Side-chain replacements in a minibinder for an acyl-CoA thioester hydrolase

The target is acyl-CoA thioester hydrolase from Nannocystis: MARTPRLTRSPARELRLGVKLRVIYADTDQMGVVYHGTYARYLEAARVEFMRDAGQTYADVEAAGYALPLTDLQISYLSPARYDDILSVMVGVVEIGYARLILGYHVLVAPGDRKGLGQPLTIAFAETCHCCIARADGRPARFPGPLRAALANLAPEGDD

The starting binder has 63 residues: EDDKVVELKPSPEDAKRILNLLSAYFNQGRPFRVKVTDLPDGTQRVTLFGISKAELEKVLAEQ

A model of the two together, with the target as the first chain:
């Protein structure tokens, strides 16, 4: 039995579906195995939809004069995704600070989303760390109010 | 013992060798984690977890 590495765990307490996507041939090597570097794109796709569903797109943030550049990316690879898998990329808020946002991700294949798969298969866990900046000078800035409110509604302790 | 944290700022050539090693781990089903931190000077720090230090050093020493 393979040891569960201490390097991996669910990153957030409350996750919701960011995106479902089918692995295509362009994502994979000759063996039909998704390149490990491709997962960053899957996380971004999920993050974009997660923010949109909260009522605040990246375009909205930029129009308000801010940006949310990524400062850190961590991916724990547990099992490779393969051509024709349907991936569920789950997203949740790990932490909201003054100008810092940490998002957590769980990439999995649900039963039936890979031929012969009877139980969910965890593909990866991940975290991204973002810093809110004012676009005019590139300096860290407080989250604009609408964005902070949207993110607070998604956080594990969201009372609203 | 050799699955502890390694921090590096790899050259492009070393990055390719590291990616090949990670692909081998990935294809073998050996769990690992990669952390990438963007630094103020425009470079990146890469931190590897669950990767054998000995295997990494061997790969980086290859011609």
């Amino acid at each position: 039995m393979a040891r569960t590495p201490r390097l991996t765990r669910s990153p957030a307490r409350e996750l919701r579906l960011g995106v479902k996507l089918r692995v295509i041939y362009a994502d994979t090597d000759q063996m039909g195995v998704v390149y490990h570097g491709t997962y960053a794109r899957y996380l971004e796709a999920a993050r974009v939809e997660f923010m949109r569903d909260a009522g605040q797109t990246y375009a909205d943030v930029e129009a308000a004069g801010y940006a949310l550049p990524l400062t850190d990316l961590q991916i724990s690879y547990l099992s490779p995704a393969r051509y024709d898998d349907i991936l569920s990329v789950m997203v949740g808020v790990v932490e909201i600070g003054y100008a810092r946002l940490i998002l957590g991700y769980h990439v999995l294949v649900a039963p039936g989303d890979r031929k012969g798969l009877g139980q969910p298969l965890t593909i990866a866990f991940a975290e991204t760390c973002h810093c809110c900046i004012a676009r005019a000078d590139g300096r860290p800035a407080r989250f604009p109010g609408p964005l902070r409110a949207a993110l607070a509604n998604l956080a594990p302790e969201g009372d609203d | 013992e050799d699955d502890k944290v390694v921090e590096l700022k790899p050259s492009p050539e070393d990055a390719k060798r590291i990616l090949n090693l990670l692909s081998a781990y990935f294809n073998q089903g050996r769990p690992f984690r990669v952390k990438v931190t963007d630094l103020p000077d425009g470079t990146q720090r890469v931190t590897l977890f669950g990767i054998s230090k000995a295997e990494l050093e061997k790969v980086l020493a290859e011609q």

Every structure and binding verdict here is a computed prediction, not a measurement.

Q: Round 1 tries N to S at binder position 27, on helix 1, and R to I at position 33, on strand 2. N27 grazes target D29 and V33, while R33 rests against target L7, I75 and S76. Help, hindrance or neither?

A: A large predicted hindrance, so both are dropped. No reliable bound arrangement emerges, leaving no contacts to explain why.

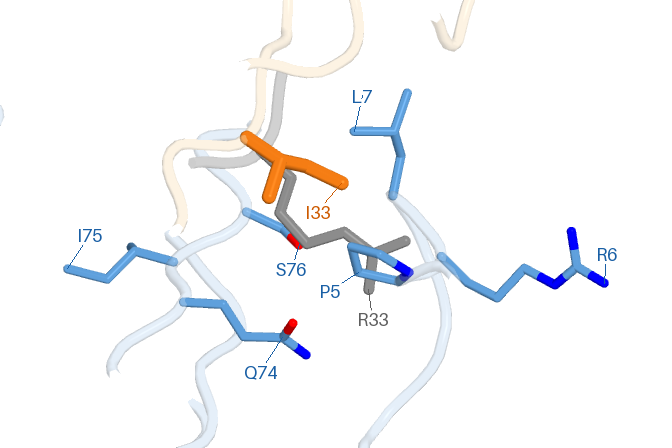
R to I at position 33, with the old side chain gray, the new one orange, and target residues including L7, I75 and S76 blue. These views use one predicted model apiece and draw its polar contacts as dashes; a bond that most other predictions lack is treated as absent in the text.

Q: Round 2 introduces F to L at position 26 and R to T at position 33. Helix residue F26 meets target V33, Y39, Y77 and P80, and R33 meets target L7, I75 and S76. Is binding predicted to drop?

A: No, it is predicted to rise, and this becomes the running best. L26 settles against target Y35, H36 and Y77, while T33 touches target Q74 and hydrogen-bonds to S76. Either the repacking or the new bond could be responsible.

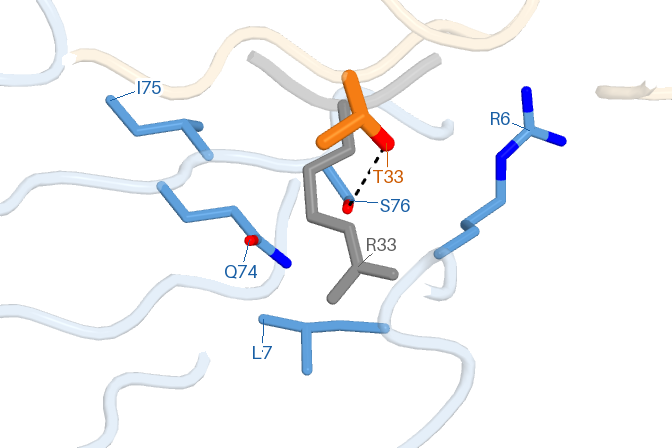
R to T at position 33, near target L7, Q74 and S76.

Q: Round 3 makes T to E at position 33, which contacts target Q74 and S76, and F to E at position 49, on strand 3 against target T4. Does this compromise binding?

A: No, it is predicted to match the running best, which stays. Both glutamates form salt bridges with target R6, and E49 adds one with target R3. The cost of drawing charges out of water may cancel the benefit.

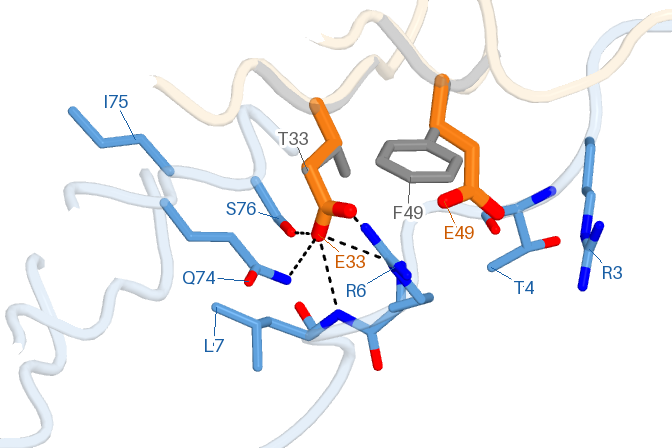
T to E at position 33 and F to E at position 49, near target R3, R6 and S76.

Q: Round 4 brings L to W at position 26 and N to Y at position 27. L26 touches target Y35, H36 and Y77, and N27 now hydrogen-bonds to target D29. Improvement or liability?

A: A severe predicted liability, and neither is kept. Neither ring finds a lasting contact, and binder L22 loses target H36. The pair may be too bulky for this face of the helix.

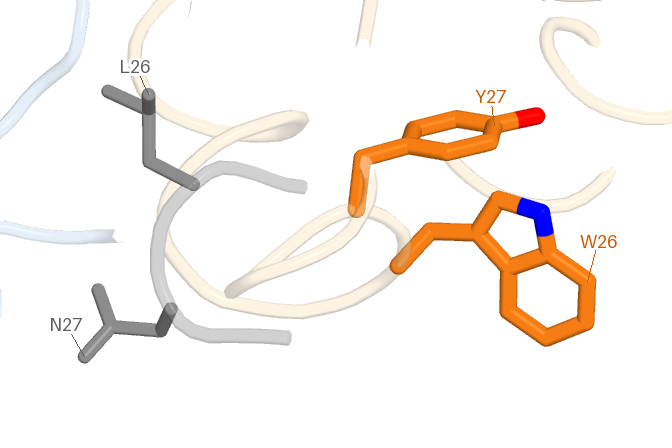
L to W at position 26 and N to Y at position 27, with the old binder overlaid on the new pose and no target residue near enough to draw.

Q: Round 5 tests D to W at position 2, a loop site skimming target R3, and F to R at position 32, on strand 2 against target Y77. What happens to affinity?

A: Predicted affinity falls sharply, and the pair is discarded. W2 leans on target R3. R32 keeps the backbone bond to target Y77 but loses the packing and sits near target R6, whose like charge probably repels it.

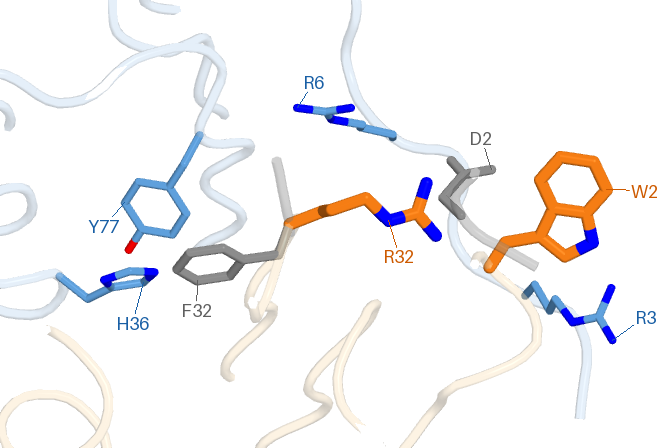
F to R at position 32 and D to W at position 2, with target R3, R6 and Y77.

Q: Round 6 puts in D to E at position 2, at the fringe of target R3, and V to Q at position 34, which touches target Y77 and shares a backbone bond with target I75. Gain, loss or no real change?

A: No real change is predicted, so the running best stands. E2 has no stable contact. Q34 loses the packing but keeps the backbone bond, which may matter more.

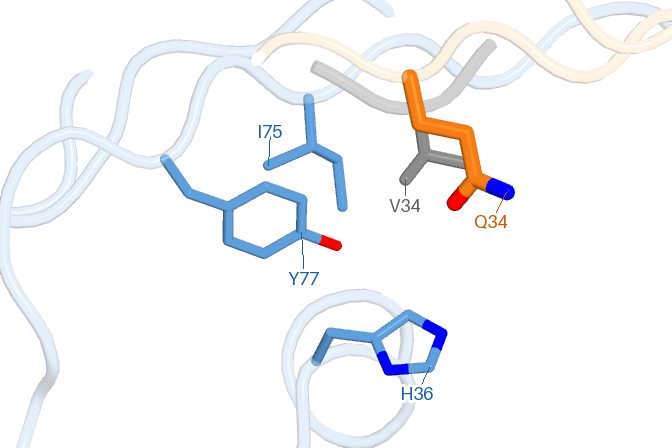
V to Q at position 34, near target H36, I75 and Y77.

Q: Round 7 alters strand 2 with F to I at position 32, against target Y77, and V to I at position 36, backbone-bonded to target L73. What is the verdict?

A: A predicted hindrance, and neither is retained. I32 still touches target Y77 and I36 adds packing against target L73, but binder L22 leaves target H36. Isoleucine may be a poor substitute for an aromatic ring beside tyrosine.

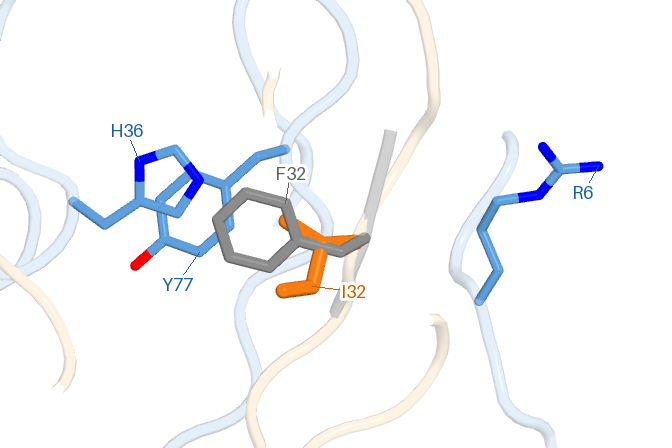
F to I at position 32, near target R6, H36 and Y77.

Q: Round 8 introduces L to V at position 26, which meets target Y35, H36 and Y77, and V to L at position 36, paired with target L73. Is binding expected to drop?

A: Yes, a steep drop is predicted, and both are set aside. V26 contacts target residues Y77 through P80, losing Y35 and H36, while L36 lies against target L73. Valine may be too short to hold the helix in place.

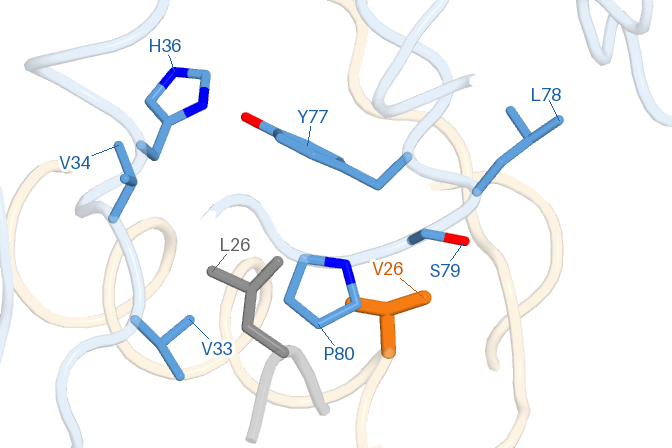
L to V at position 26, near target H36, Y77, L78 and P80.

Q: Round 9 makes S to M at position 23, a helix site just reaching target Y35, and K to R at position 35, a strand site against target T4 and Q74. Is binding compromised?

A: No, it is a predicted improvement and the new running best. M23 reaches target H36 and Y77, and R35 forms a salt bridge with target D72. Flexible nonpolar packing and charge pairing are both plausible contributors.

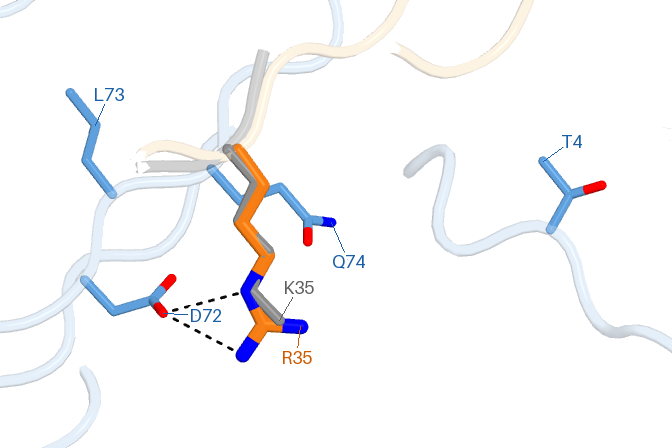
K to R at position 35, near target T4, D72 and Q74.

Q: Round 10 tries P to E at position 31, a loop site brushing target Y77 and L78, and R to K at position 35, which engages target D72 and Q74. Does binding improve or suffer?

A: Neither, by prediction, and the running best remains. E31 rests on target L78, while K35 keeps only target Q74. The salt bridge may be worth little, or the loop contact may offset its loss.

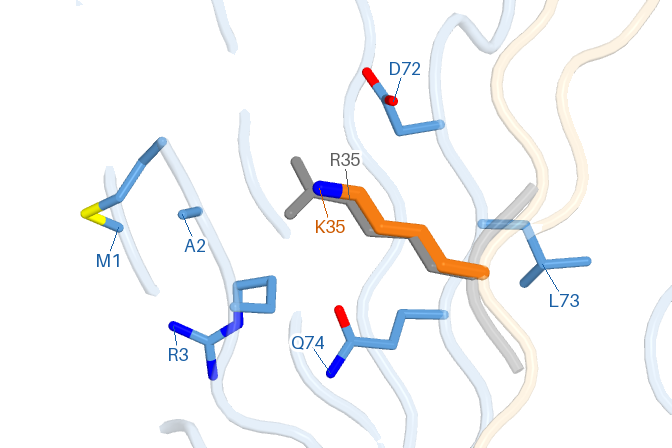
R to K at position 35, near target D72, L73 and Q74.

Q: Round 11 combines V to I at position 34, backbone-bonded to target I75, with R to K at position 35, the partner of target D72. How does affinity respond?

A: Modelled affinity decreases, so both are dropped. I34 touches target Y77 and K35 lacks the salt bridge, while binder N20 and M23 lose contacts. Since lysine is tolerated in round 10, the likelier cause is isoleucine crowding the helix.

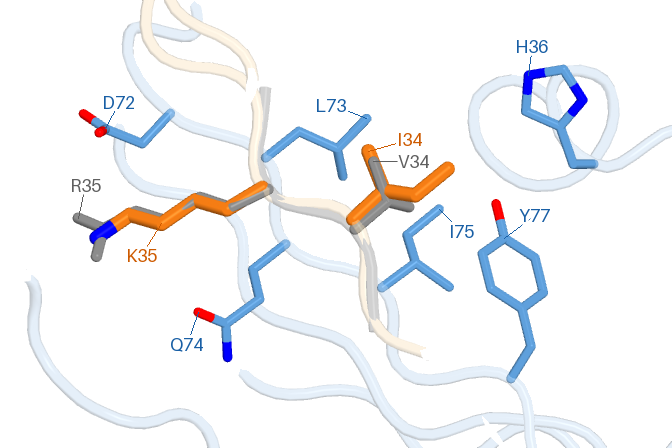
V to I at position 34 and R to K at position 35, near target D72, I75 and Y77.

Q: Round 12 builds in M to W at position 23, against target H36 and Y77, and T to Q at position 37, a strand site hydrogen-bonded to target D72. Gain, loss or no real change?

A: A predicted loss, and neither carries forward. W23 adds target Y39, but binder N20 and N27 lose contacts, and Q37 gives up the hydrogen bond. Extra bulk or the missing bond could explain it.

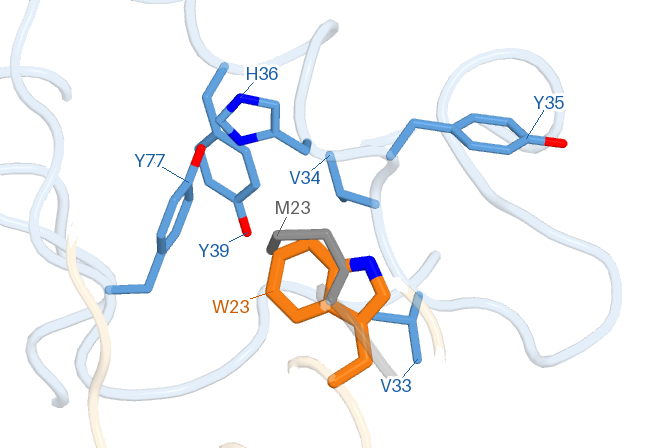
M to W at position 23, near target H36, Y39 and Y77.

Q: Round 13 tests F to W at position 32, against target Y77, and T to F at position 33, which touches target R6 and Q74 and bonds to S76. Help, hindrance or neither?

A: A major predicted hindrance, and both are rejected. W32 keeps its hold on target Y77. F33 spreads over target T4, P5, Q74 and S76 but cannot make the side-chain hydrogen bond. That loss may matter, as may the size of either ring.

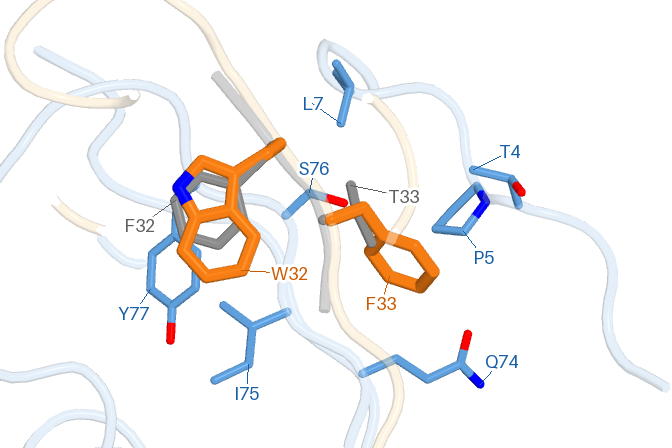
T to F at position 33 and F to W at position 32, near target Q74, S76 and Y77.

Q: Round 14 introduces D to W at position 3, a loop site without lasting target contact, and R to I at position 35, salt-bridged to target D72. Is a drop predicted?

A: No, binding is predicted to stay level, and the running best is unchanged. W3 finds no partner, and I35 touches only target Q74. Again the salt bridge appears dispensable.

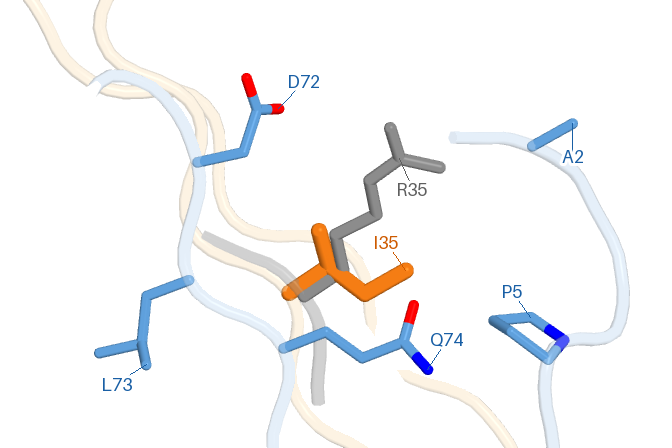
R to I at position 35, near target D72 and Q74.

Q: Round 15 makes L to G at position 19, on the helix against target H36, and P to K at position 31, lightly touching target Y77 and L78. Does this compromise binding?

A: No, predicted binding improves, giving a new running best. K31 lies against target L78. G19 hardly reaches target H36, but binder L22 regains it, and M23 gains target D29 and Y35 while losing Y77. Glycine may let the helix reseat, though the lysine could equally contribute.

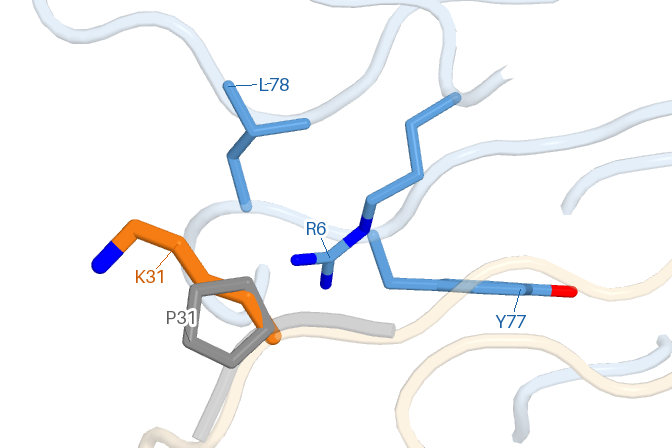
P to K at position 31, near target R6, Y77 and L78.

Q: Round 16 brings G to H at position 19 and, in the loop, R to Y at position 30. The old residues only graze target H36 and Y77, respectively. Improvement or liability?

A: A large predicted liability, and both are discarded. H19 engages target D29 and Y35, while binder M23 loses both of those and target H36. Y30 holds nothing steadily. Histidine seems to displace a more useful neighbour.

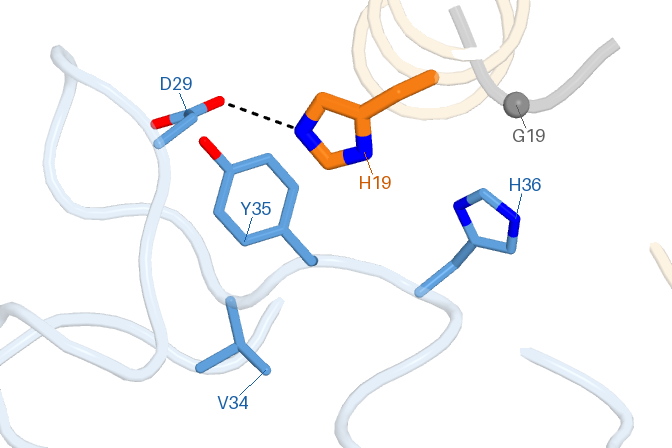
G to H at position 19, near target D29, Y35 and H36.

Q: Round 17 tries V to I at position 36 and D to N at position 38, strand sites backbone-bonded to target L73 and T71, respectively. What is the effect on affinity?

A: No discernible effect is predicted, and neither is adopted. Both backbone bonds persist, and N38 adds a hydrogen bond to the backbone of target L70 without evident benefit. Tolerance of I36 here points toward position 32 as the trouble in round 7.

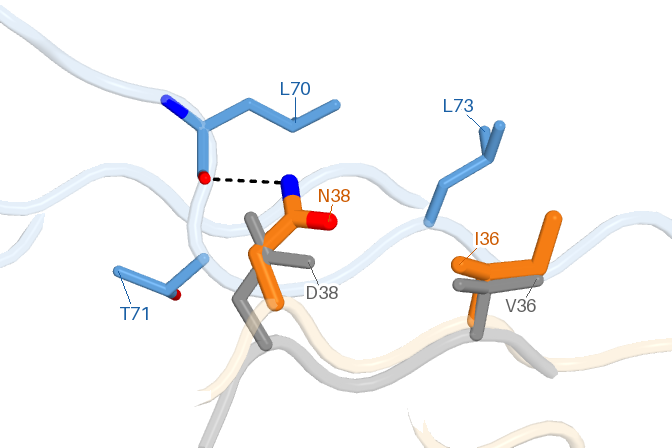
D to N at position 38 and V to I at position 36, near target L70, T71 and L73.

Q: Round 18 puts in A to I at position 24, a helix site with no firm target contact, and D to N at position 38, against target T71. Gain, loss or no real change?

A: No real change in predicted binding, so the running best stays. I24 remains unengaged, and N38 again bonds to target L70, perhaps merely replacing a bond to water.

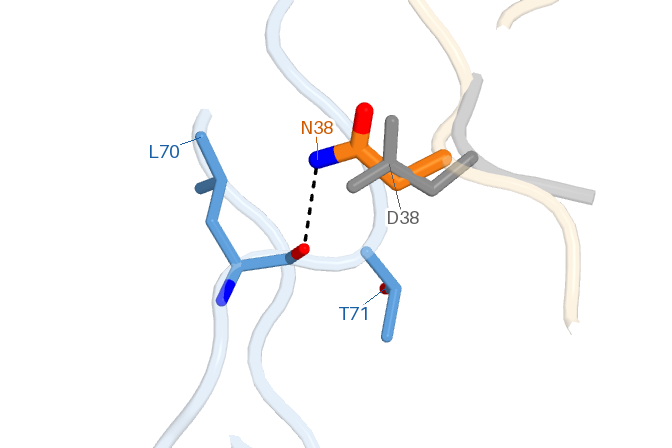
D to N at position 38, near target L70 and T71.

Q: Round 19 pairs A to I at position 24, off the interface, with R to K at position 35, which contacts target D72 and Q74. Help, hindrance or neither?

A: Neither, really, in the prediction, and the pair is not kept. I24 still has no partner. K35 lies along target T4, D72 and Q74 without a salt bridge, suggesting that packing suffices here.

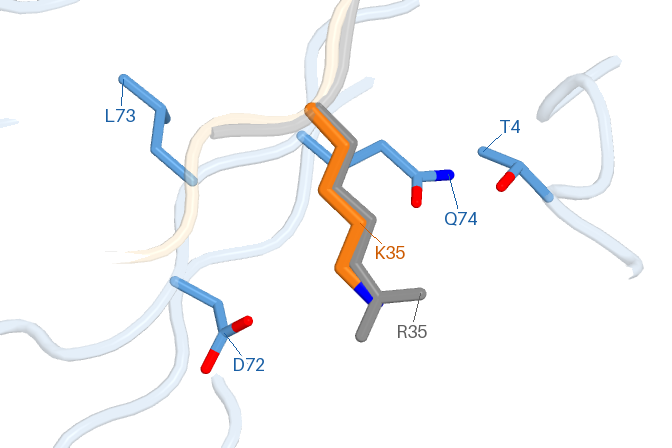
R to K at position 35, near target T4, D72 and Q74.

The overall best comes from round 15 and is predicted to bind far better than the start. It carries L26 and T33 from round 2, M23 and R35 from round 9, and G19 and K31 from round 15.

Its sequence is: EDDKVVELKPSPEDAKRIGNLLMAYLNQGRKFTVRVTDLPDGTQRVTLFGISKAELEKVLAEQ

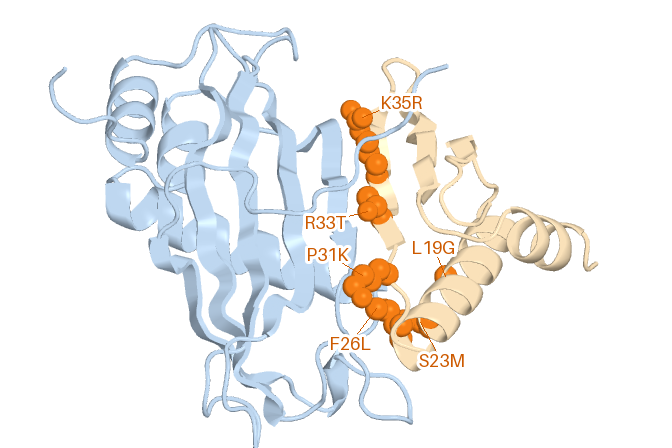
The final complex, with the target pale blue, the binder pale orange, and side chains that differ from the start as orange spheres.

The predictions favor a binder strand whose positions 32, 34, 36 and 38 make backbone hydrogen bonds with target Y77, I75, L73 and T71. Because replacements come in pairs, side-chain preferences are inferences. Position 32 appears to suit phenylalanine against target Y77, and position 33 a polar residue that bonds to target S76. Threonine at 37 supplies a hydrogen bond to target D72. Position 34 accepts valine or glutamine, 35 arginine, lysine or isoleucine, 36 valine or isoleucine, and 38 aspartate or asparagine.

On the helix, the predictions favor medium-sized nonpolar side chains, binder L22, M23 and L26, over target Y35, H36 and Y77, with binder N27 bonding to target D29. Glycine at 19 does well together with lysine at loop position 31, beside target L78. The replacements to avoid, each seen in a pair with weaker predicted binding, are histidine at 19, large rings at 23, 26 or 27, valine at 26, arginine, isoleucine or tryptophan at 32, isoleucine or phenylalanine at 33, and isoleucine at 34.